Fitting a nanobody to dephospho-CoA kinase

This site on dephospho-CoA kinase from Planctomycetota poses a problem of mixed chemistry. Acidic and basic side chains lie among small hydrophobic patches, so a binder must cover the greasy parts without burying a charge that has no partner.

The target sequence: MSDKKILAVVGMAGSGKSTAVDLLVQKYQMPYIYFGDITLQEMKNRGLEPGQDNEKKTRVALREQHGMGAYAKLSLPKINEHLETNNYVLLDGLYSWSEYTFLRQNTNVPLILLAVIAKRGVRYERLQNRPTRPLSAEESEKRDFAEIEQIEKGGPIALCDYYITNDGTLENFQTQLEQLTQELGIVVG

The starting nanobody: QVQLQESGGGLVQPGGSLTLSCAASGYTGSIKLMGWFRQAPGKENEGVAAIILTPDLTTYADSVKGRFTISRDNAKDTVYLRMNSLKPEDTAIYYCASALNTRLDMEYYRYWGQGTQVTVSS

The predicted pose of the binder on its target:
């Protein structure tokens, strides 16, 4: 009997999405796909060095070639491969409405959206206090607007099936995540 | 947990060379990115070099391109930073870091070593 599920972690910058991914991968040994890996593999295939300009050019080229659902389309084979031997696969980098709708239409496995949410002020404080390339509140707001307007990041967050909050302690965050994994039947690997 | 241990720091004359090592231990199969950061006295942390383990891509800060080389030994879960033509400006504590994704921004590096001092005397 199939109990297979796709779990996608979504959230705005500074929400702690990466902490949730790290915990799920490390503690539960969940197989993991980052959509950005597709860009990097294509850059390597084209002989391009990593860098923001080359990444942008490659993303544009992939979407031009495969449509707005490119990353979801190109990830399907690896998703299916993981699901052959695992009950879950964890997706990171599913940001856009177009990618979400593509997966929903092109997979028979339930797609579960987990939103990691923190108050905007908390996120901006974290981004301002990070050790490398801190962002002012104005820069953080500009980034939020660009991600919503240009990447369609708001839709998958708004349609989350589950959410956890990250406004407090790491312990509280871990407790919420543990409860969620129990609800979803995710076991320690 | 992933644990990172740097080695190879020391004192060197301008124009000299050093090779730093970063050994990873623990649950290392999930690591997708390893990198080197440095912090000079009174300065912010800056990225120096990174290696994406699959598909095996490297990147460098402009200030070190052509002088530093990052490489890895998959059999030992070890990453190296070969630093040639060292300058006094390269004096810093060098930190190894690792990430479970291929995002190069410092905020995505989850696990950090304790650092190793590199001093380039004038």

Every structure and every effect on binding described here is computed rather than measured. Residues are numbered sequentially along each chain, not by an antibody scheme. Each round alters the incumbent, the best design so far, and substitutions carry forward only if the variant replaces it.

Round 1. Might you tell me whether p.Pro55Phe + p.Leu100Tyr makes the nanobody a weaker binder?

Result: Not weaker; predicted stronger, in fact, and it becomes the incumbent. In CDR2, Phe55 keeps proline's contacts with target Leu40 and Gln41 and its backbone hydrogen bond to Lys44, and also reaches Asp37. In CDR3, Tyr100 trades target Val25 for Val21 and Tyr32 and hydrogen-bonds to the Asp22 backbone. The larger rings plausibly cover more helix surface, though neither is tested alone.

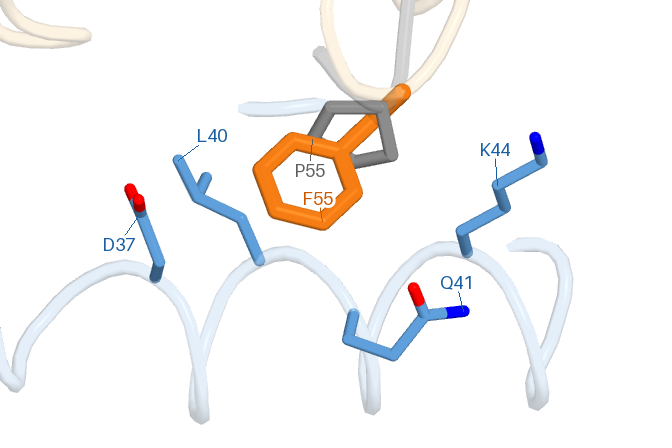
The p.Pro55Phe site, with the old side chain gray, the new one orange and target Asp37, Leu40, Gln41 and Lys44 blue. Each close-up shows one of several predicted models, with close polar atoms joined by dashes; the description keeps to bonds found in a majority of the models.

Round 2. Is p.Lys32Arg + p.Met106Gln likely to make the binder stickier?

Result: Yes, it is predicted to be stickier, and both substitutions stay. In CDR1, Lys32 only grazes target Tyr32, whereas Arg32 rests against it and forms a salt bridge with target Asp37. Arginine's flat, charged tip may suit this pairing of ring and acid. In CDR3, Gln106 touches target Pro131 instead of Thr132.

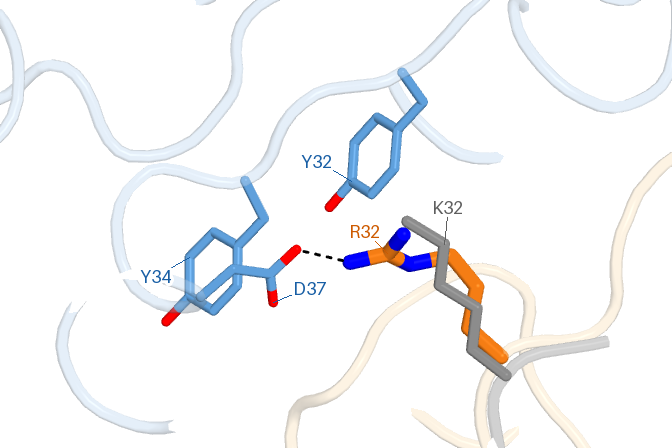
The p.Lys32Arg site with target Tyr32, Tyr34 and Asp37.

Round 3. Consider p.Tyr27Asn + p.Asp105Gly. Does it raise, lower or preserve binding?

Result: It preserves predicted binding, so the incumbent stands. Binder Asn27 hydrogen-bonds to target Gln26, where tyrosine has no lasting contact, while glycine gives up Asp105's salt bridge to target Arg133. Gain and loss may cancel.

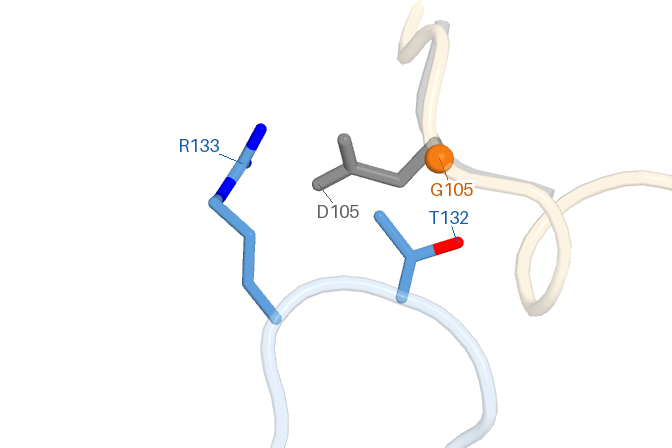
The p.Asp105Gly site with target Thr132 and Arg133.

Round 4. Does p.Phe55Ser + p.Leu57Ile + p.Asn101Gln + p.Arg103Gly improve binding?

Result: No, predicted binding is far worse, and the nanobody cannot be placed reliably. The variant lacks both the ring that covers target Leu40 and the arginine that lies against target Tyr34 and pairs with Asp92. Either loss could matter, but four simultaneous substitutions obscure the cause.

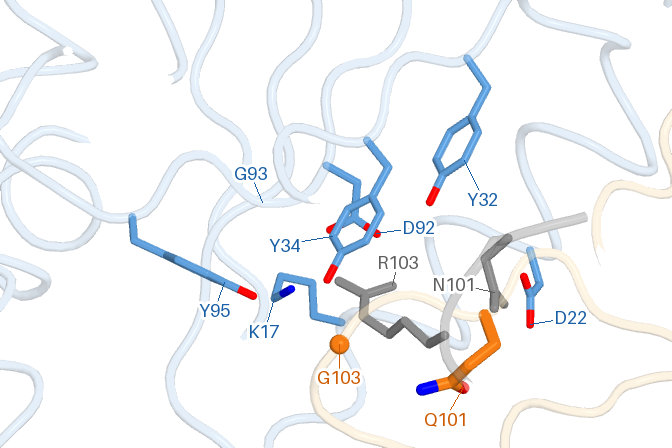
The p.Arg103Gly + p.Asn101Gln sites overlaid on the incumbent's pose, near target Asp22, Tyr32, Tyr34 and Asp92.

Round 5. I wonder, does p.Ser30Asn + p.Leu57Tyr make a weaker binder?

Result: Yes, it is predicted to be weaker. Binder Asn30 merely brushes the target. Tyr57 keeps leucine's packing against target Leu40, Lys44 and Pro50 and adds a hydrogen bond to the Leu48 backbone. Binder Thr28, Ile52 and Phe55 lose contacts, however, which may outweigh that gain.

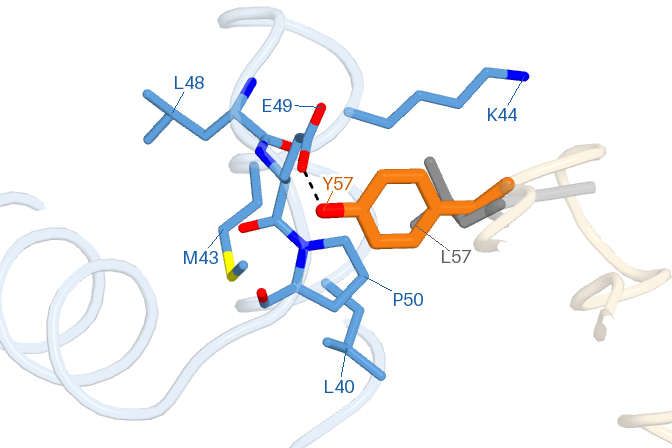
The p.Leu57Tyr site with target Leu40, Lys44, Leu48 and Pro50.

Round 6. Is p.Leu57Arg + p.Arg103Lys likely to make the binder stickier?

Result: No, it is predicted to be far less sticky, with no dependable binding arrangement. Binder Arg57 would bring positive charge beside target Lys44, where leucine offers neutral packing. The shorter Lys103 may also fit target Tyr34 and Asp92 less well.

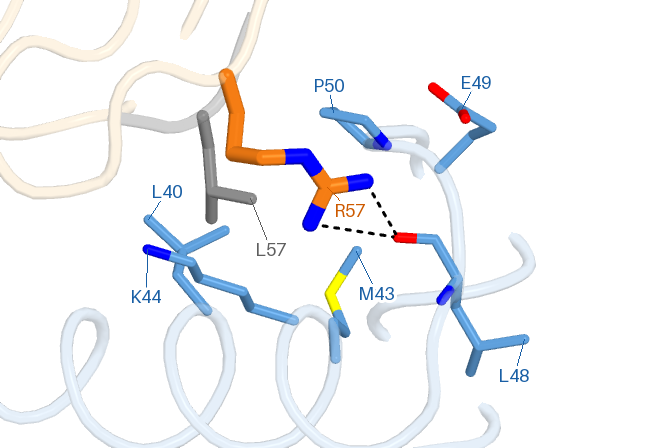
The p.Leu57Arg site with target Leu40, Lys44 and Pro50.

Round 7. Consider p.Ile52Leu + p.Thr102Asn. Does binding rise, fall or hold?

Result: Predicted binding falls sharply. Binder Leu52 keeps target Leu40 but loses Pro50, while Asn102, like threonine, touches target Leu40 and hydrogen-bonds to Asp37. Elsewhere, binder Arg32 slips off target Tyr32. These modest differences do not explain so large a drop.

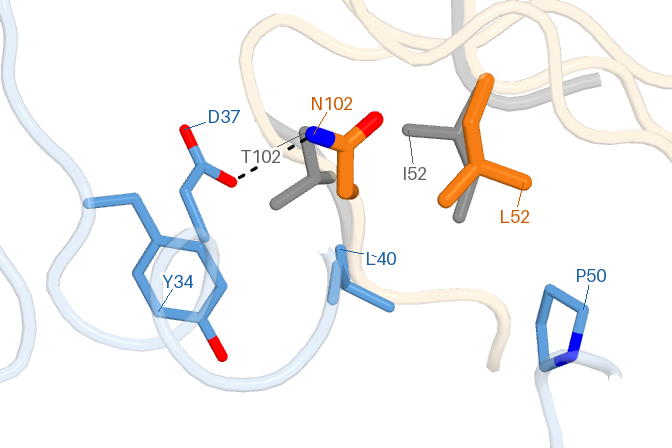
The p.Thr102Asn + p.Ile52Leu sites with target Tyr34, Asp37, Leu40 and Pro50.

Round 8. Does p.Arg32Tyr + p.Tyr100Ala + p.Thr102Val + p.Asp105Glu improve binding?

Result: No, computed binding is much worse, and no trustworthy complex emerges. Target Asp37 would lose both its salt bridge to binder Arg32 and its hydrogen bond to Thr102, since valine has no hydroxyl. Alanine is probably also too small to replace tyrosine over target Val25 and Gln26.

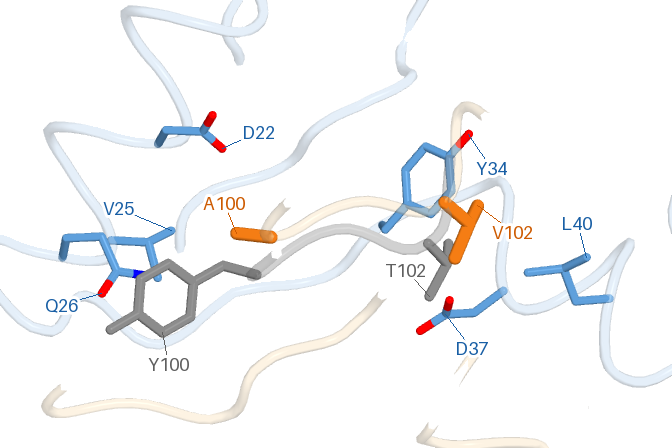
The p.Thr102Val + p.Tyr100Ala sites with target Val25, Gln26, Asp37 and Leu40.

Round 9. Could you tell me if p.Thr28Ile + p.Arg103Leu weakens the binder?

Result: Yes, it is predicted to be far weaker. Binder Leu103 still meets target Tyr34 but cannot pair with Asp92, and Ile28 loses threonine's hydrogen bonds to target Gln26 and Gln29. Those polar links appear to be worth more than relief from the like charge of target Lys17, which sits near the arginine.

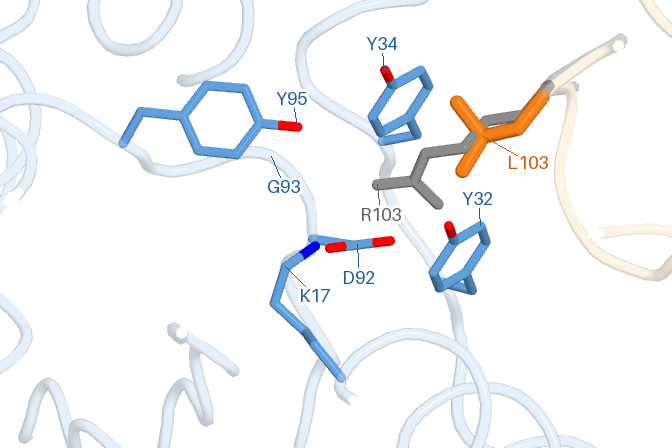
The p.Arg103Leu site with target Lys17, Tyr34 and Asp92.

Round 10. Is p.Tyr27Asn + p.Leu57Tyr + p.Thr102Ser + p.Asp105Gly likely to make the binder stickier?

Result: Yes, it is modelled as stickier and becomes the incumbent. Binder Ser102 keeps the hydrogen bond to target Asp37 and lies against Tyr34 instead of Leu40. Asn27 bonds to the backbone of target Gln26, Tyr57 covers target Leu40 and Pro50, and Gly105 again forfeits a salt bridge. Only the serine is new, the others having appeared in neutral or losing rounds. Its smaller size may let CDR3 settle better, but the benefit could equally belong to the combination.

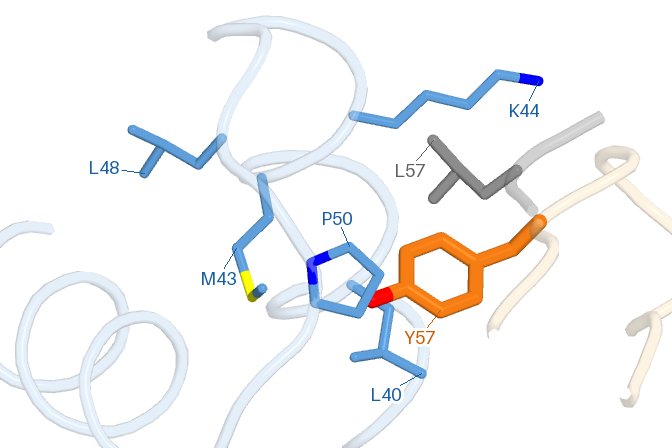
The p.Leu57Tyr site with target Leu40, Met43, Lys44 and Pro50.

Round 11. Consider p.Arg32Tyr + p.Tyr100Leu. Does it raise, lower or preserve binding?

Result: It lowers predicted binding, and the nanobody shifts position. Binder Arg32 lies against target Tyr32 and bonds to its backbone, whereas the replacement touches target Asp37 without complementing its charge. Leu100 still packs against target Asp22 and Val25 but loses the backbone hydrogen bond to Asp22. Packing alone seems a poor exchange for those bonds.

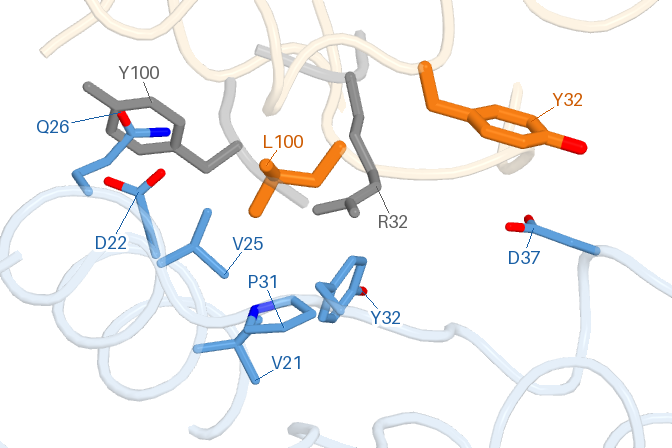
The p.Tyr100Leu + p.Arg32Tyr sites with target Asp22, Val25, Tyr32 and Asp37.

Round 12. Does p.Thr58Trp + p.Asn101Val improve binding?

Result: No, modelled binding is far worse. Binder position 58 only skims target Pro50 with either side chain. Val101 keeps target Tyr32 but loses asparagine's hydrogen bonds to Asp22, and binder Tyr100 loses its own too. Leaving that acid with fewer polar partners seems the likelier cause.

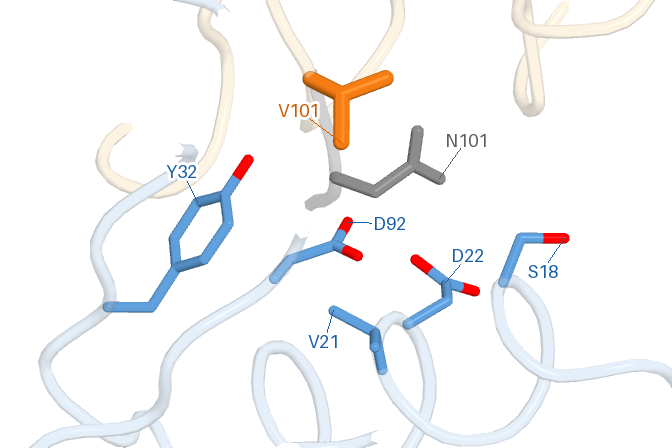
The p.Asn101Val site with target Val21, Asp22 and Tyr32.

Round 13. I was wondering whether p.Tyr100Leu + p.Gly105Ser makes a weaker binder. Does it?

Result: Yes, weaker in prediction. Binder Leu100 loses target Val25 and the backbone hydrogen bond to Asp22, and Ser105 lacks even glycine's light touch on target Thr132. As in round 11, the tyrosine ring may help hold CDR3 against the helix.

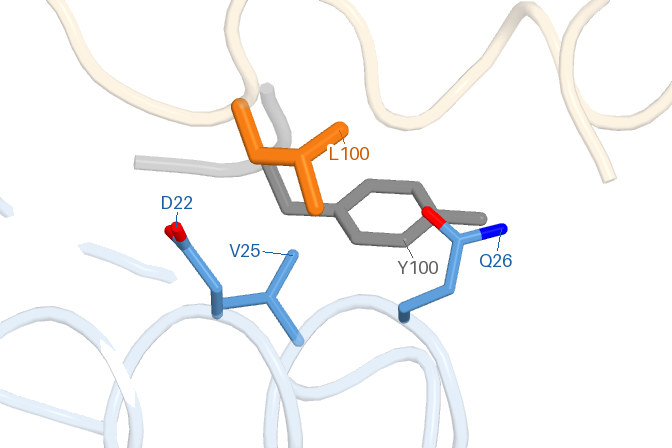
The p.Tyr100Leu site with target Asp22, Val25 and Gln26.

Round 14. Is p.Ser30Gly + p.Arg110His likely to make the binder stickier?

Result: No, expected binding is about unchanged, and the incumbent stays. Binder position 30 remains peripheral. His110 loses arginine's salt bridge to target Asp22 but still packs there and hydrogen-bonds to target Ser18, suggesting that this bridge is dispensable.

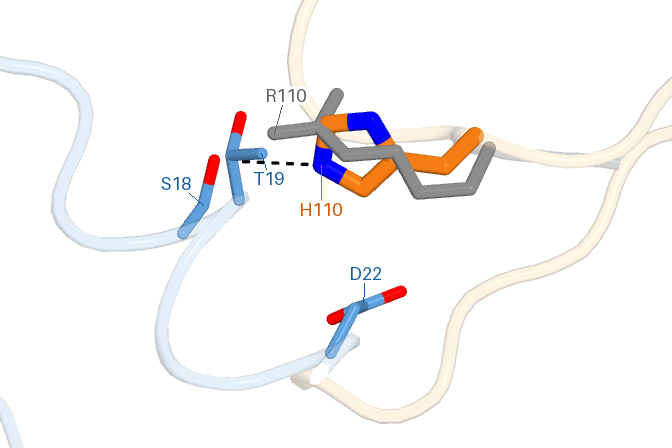
The p.Arg110His site with target Ser18, Thr19 and Asp22.

Round 15. Consider p.Arg103Lys + p.Tyr111Lys. Does binding rise, fall or hold?

Result: Predicted binding falls. Binder Lys103 retains target Tyr34 and the Asp92 salt bridge, while Lys111 loses tyrosine's hydrogen bond to target Gln26. Hydrogen bonds from binder Asn27, Asp56 and Tyr100 also disappear, so the cost cannot be pinned on either lysine.

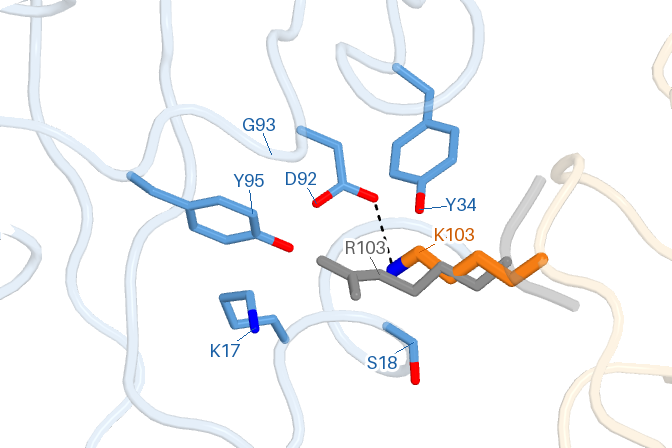
The p.Arg103Lys site with target Lys17, Tyr34 and Asp92.

Round 16. Does p.Ile52Leu + p.Phe55Leu + p.Tyr57His + p.Arg103Lys improve binding?

Result: No, predicted binding is far worse, and the nanobody's placement is uncertain. Three substitutions reshape the CDR2 face over target Leu40 and Pro50. Smaller side chains at binder positions 55 and 57 may cover it poorly, and the lysine may add to the cost.

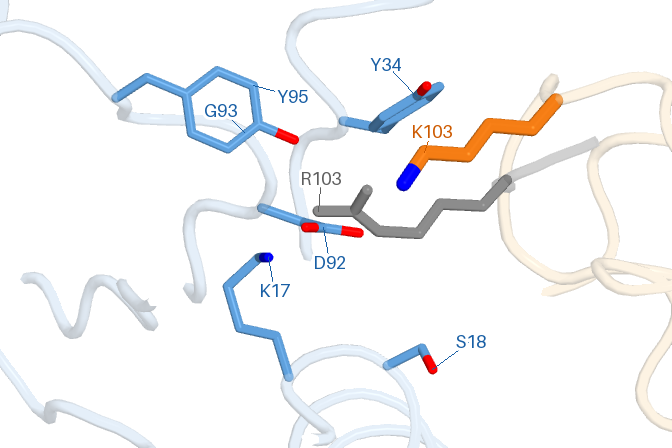
The p.Arg103Lys site with target Tyr34, Asp92 and Tyr95.

Round 17. Might you tell me if p.Thr59Trp + p.Glu107Gln weakens the binder?

Result: Not weaker, just about equivalent in prediction, so neither substitution is kept. Binder Trp59 rests on target Pro50 as threonine does. Gln107 loses the salt bridge to target Arg130 but keeps the Thr132 hydrogen bond and touches Pro131. New contacts from binder Tyr57 may compensate.

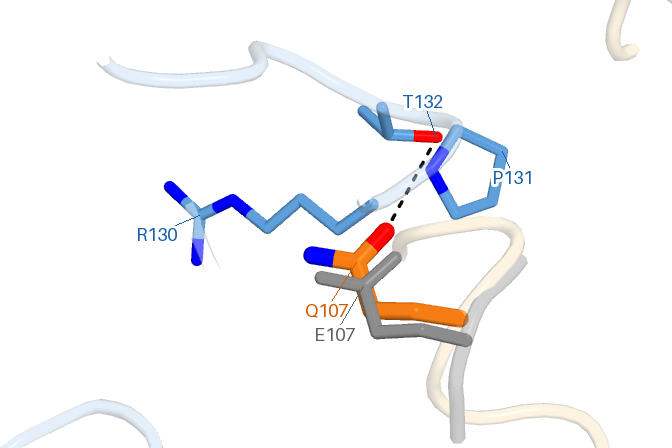
The p.Glu107Gln site with target Arg130, Pro131 and Thr132.

Round 18. Is p.Ser30Trp + p.Tyr100Asn + p.Asn101Leu + p.Arg103Met likely to make the binder stickier?

Result: No, it is predicted to be far less sticky. Binder Trp30 and Leu101 add packing, and Asn100 hydrogen-bonds to target Asp22 and Gln26. Yet Leu101 drops asparagine's bonds to target Asp22, and Met103 cannot pair with target Asp92. Extra hydrophobic contact apparently does not replace those polar partners.

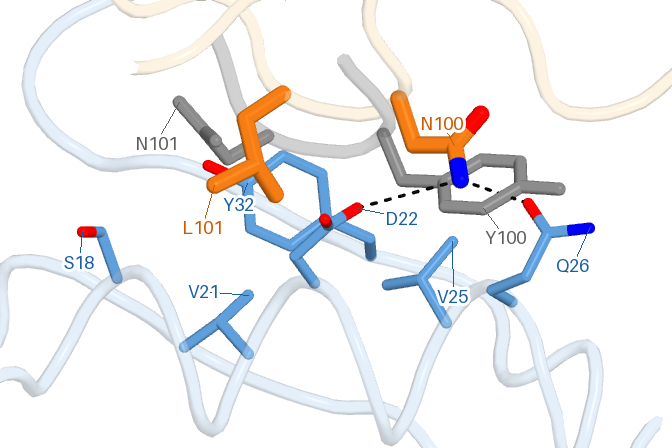
The p.Asn101Leu + p.Tyr100Asn sites with target Asp22, Val25, Gln26 and Tyr32.

The best design overall is the round 10 variant, which also carries the substitutions of rounds 1 and 2. It is predicted to bind far better than the start, with moderate confidence in the modelled interface.

Its sequence: QVQLQESGGGLVQPGGSLTLSCAASGNTGSIRLMGWFRQAPGKENEGVAAIILTFDYTTYADSVKGRFTISRDNAKDTVYLRMNSLKPEDTAIYYCASAYNSRLGQEYYRYWGQGTQVTVSS

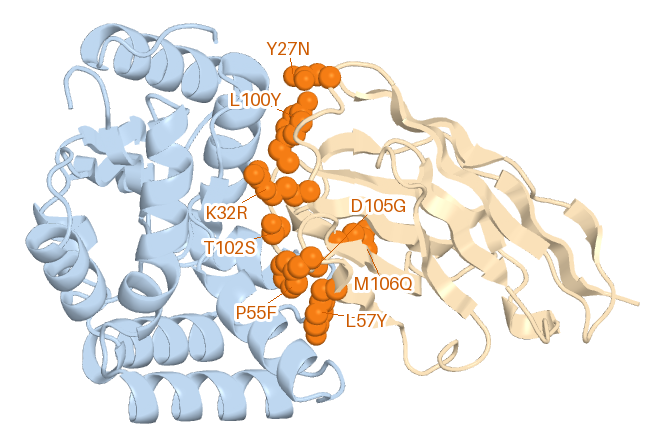
The final complex, with the target pale blue, the binder pale orange and side chains that differ from the start as orange spheres.

What does this target want from a binder? The predictions favor a CDR3 that gives the target's acids polar partners: Asn101 for Asp22, a small hydroxyl at 102 for Asp37, and Arg103 for Asp92, lying against target Tyr34. They also favor aromatic cover, with binder Tyr100 over target Val25 and Gln26 and binder Phe55 and Tyr57 around target Leu40, along with binder Arg32 against target Tyr32. The salt bridges from binder Asp105, Glu107 and Arg110 appear more negotiable.

The predictions disfavor hydrophobic replacements at binder positions 101 to 103, smaller side chains at 55 or 100, and leucine at 52. Every variant lacking Arg103 fares worse, even with lysine there. Because substitutions always come in groups, each of these preferences is an inference from combinations.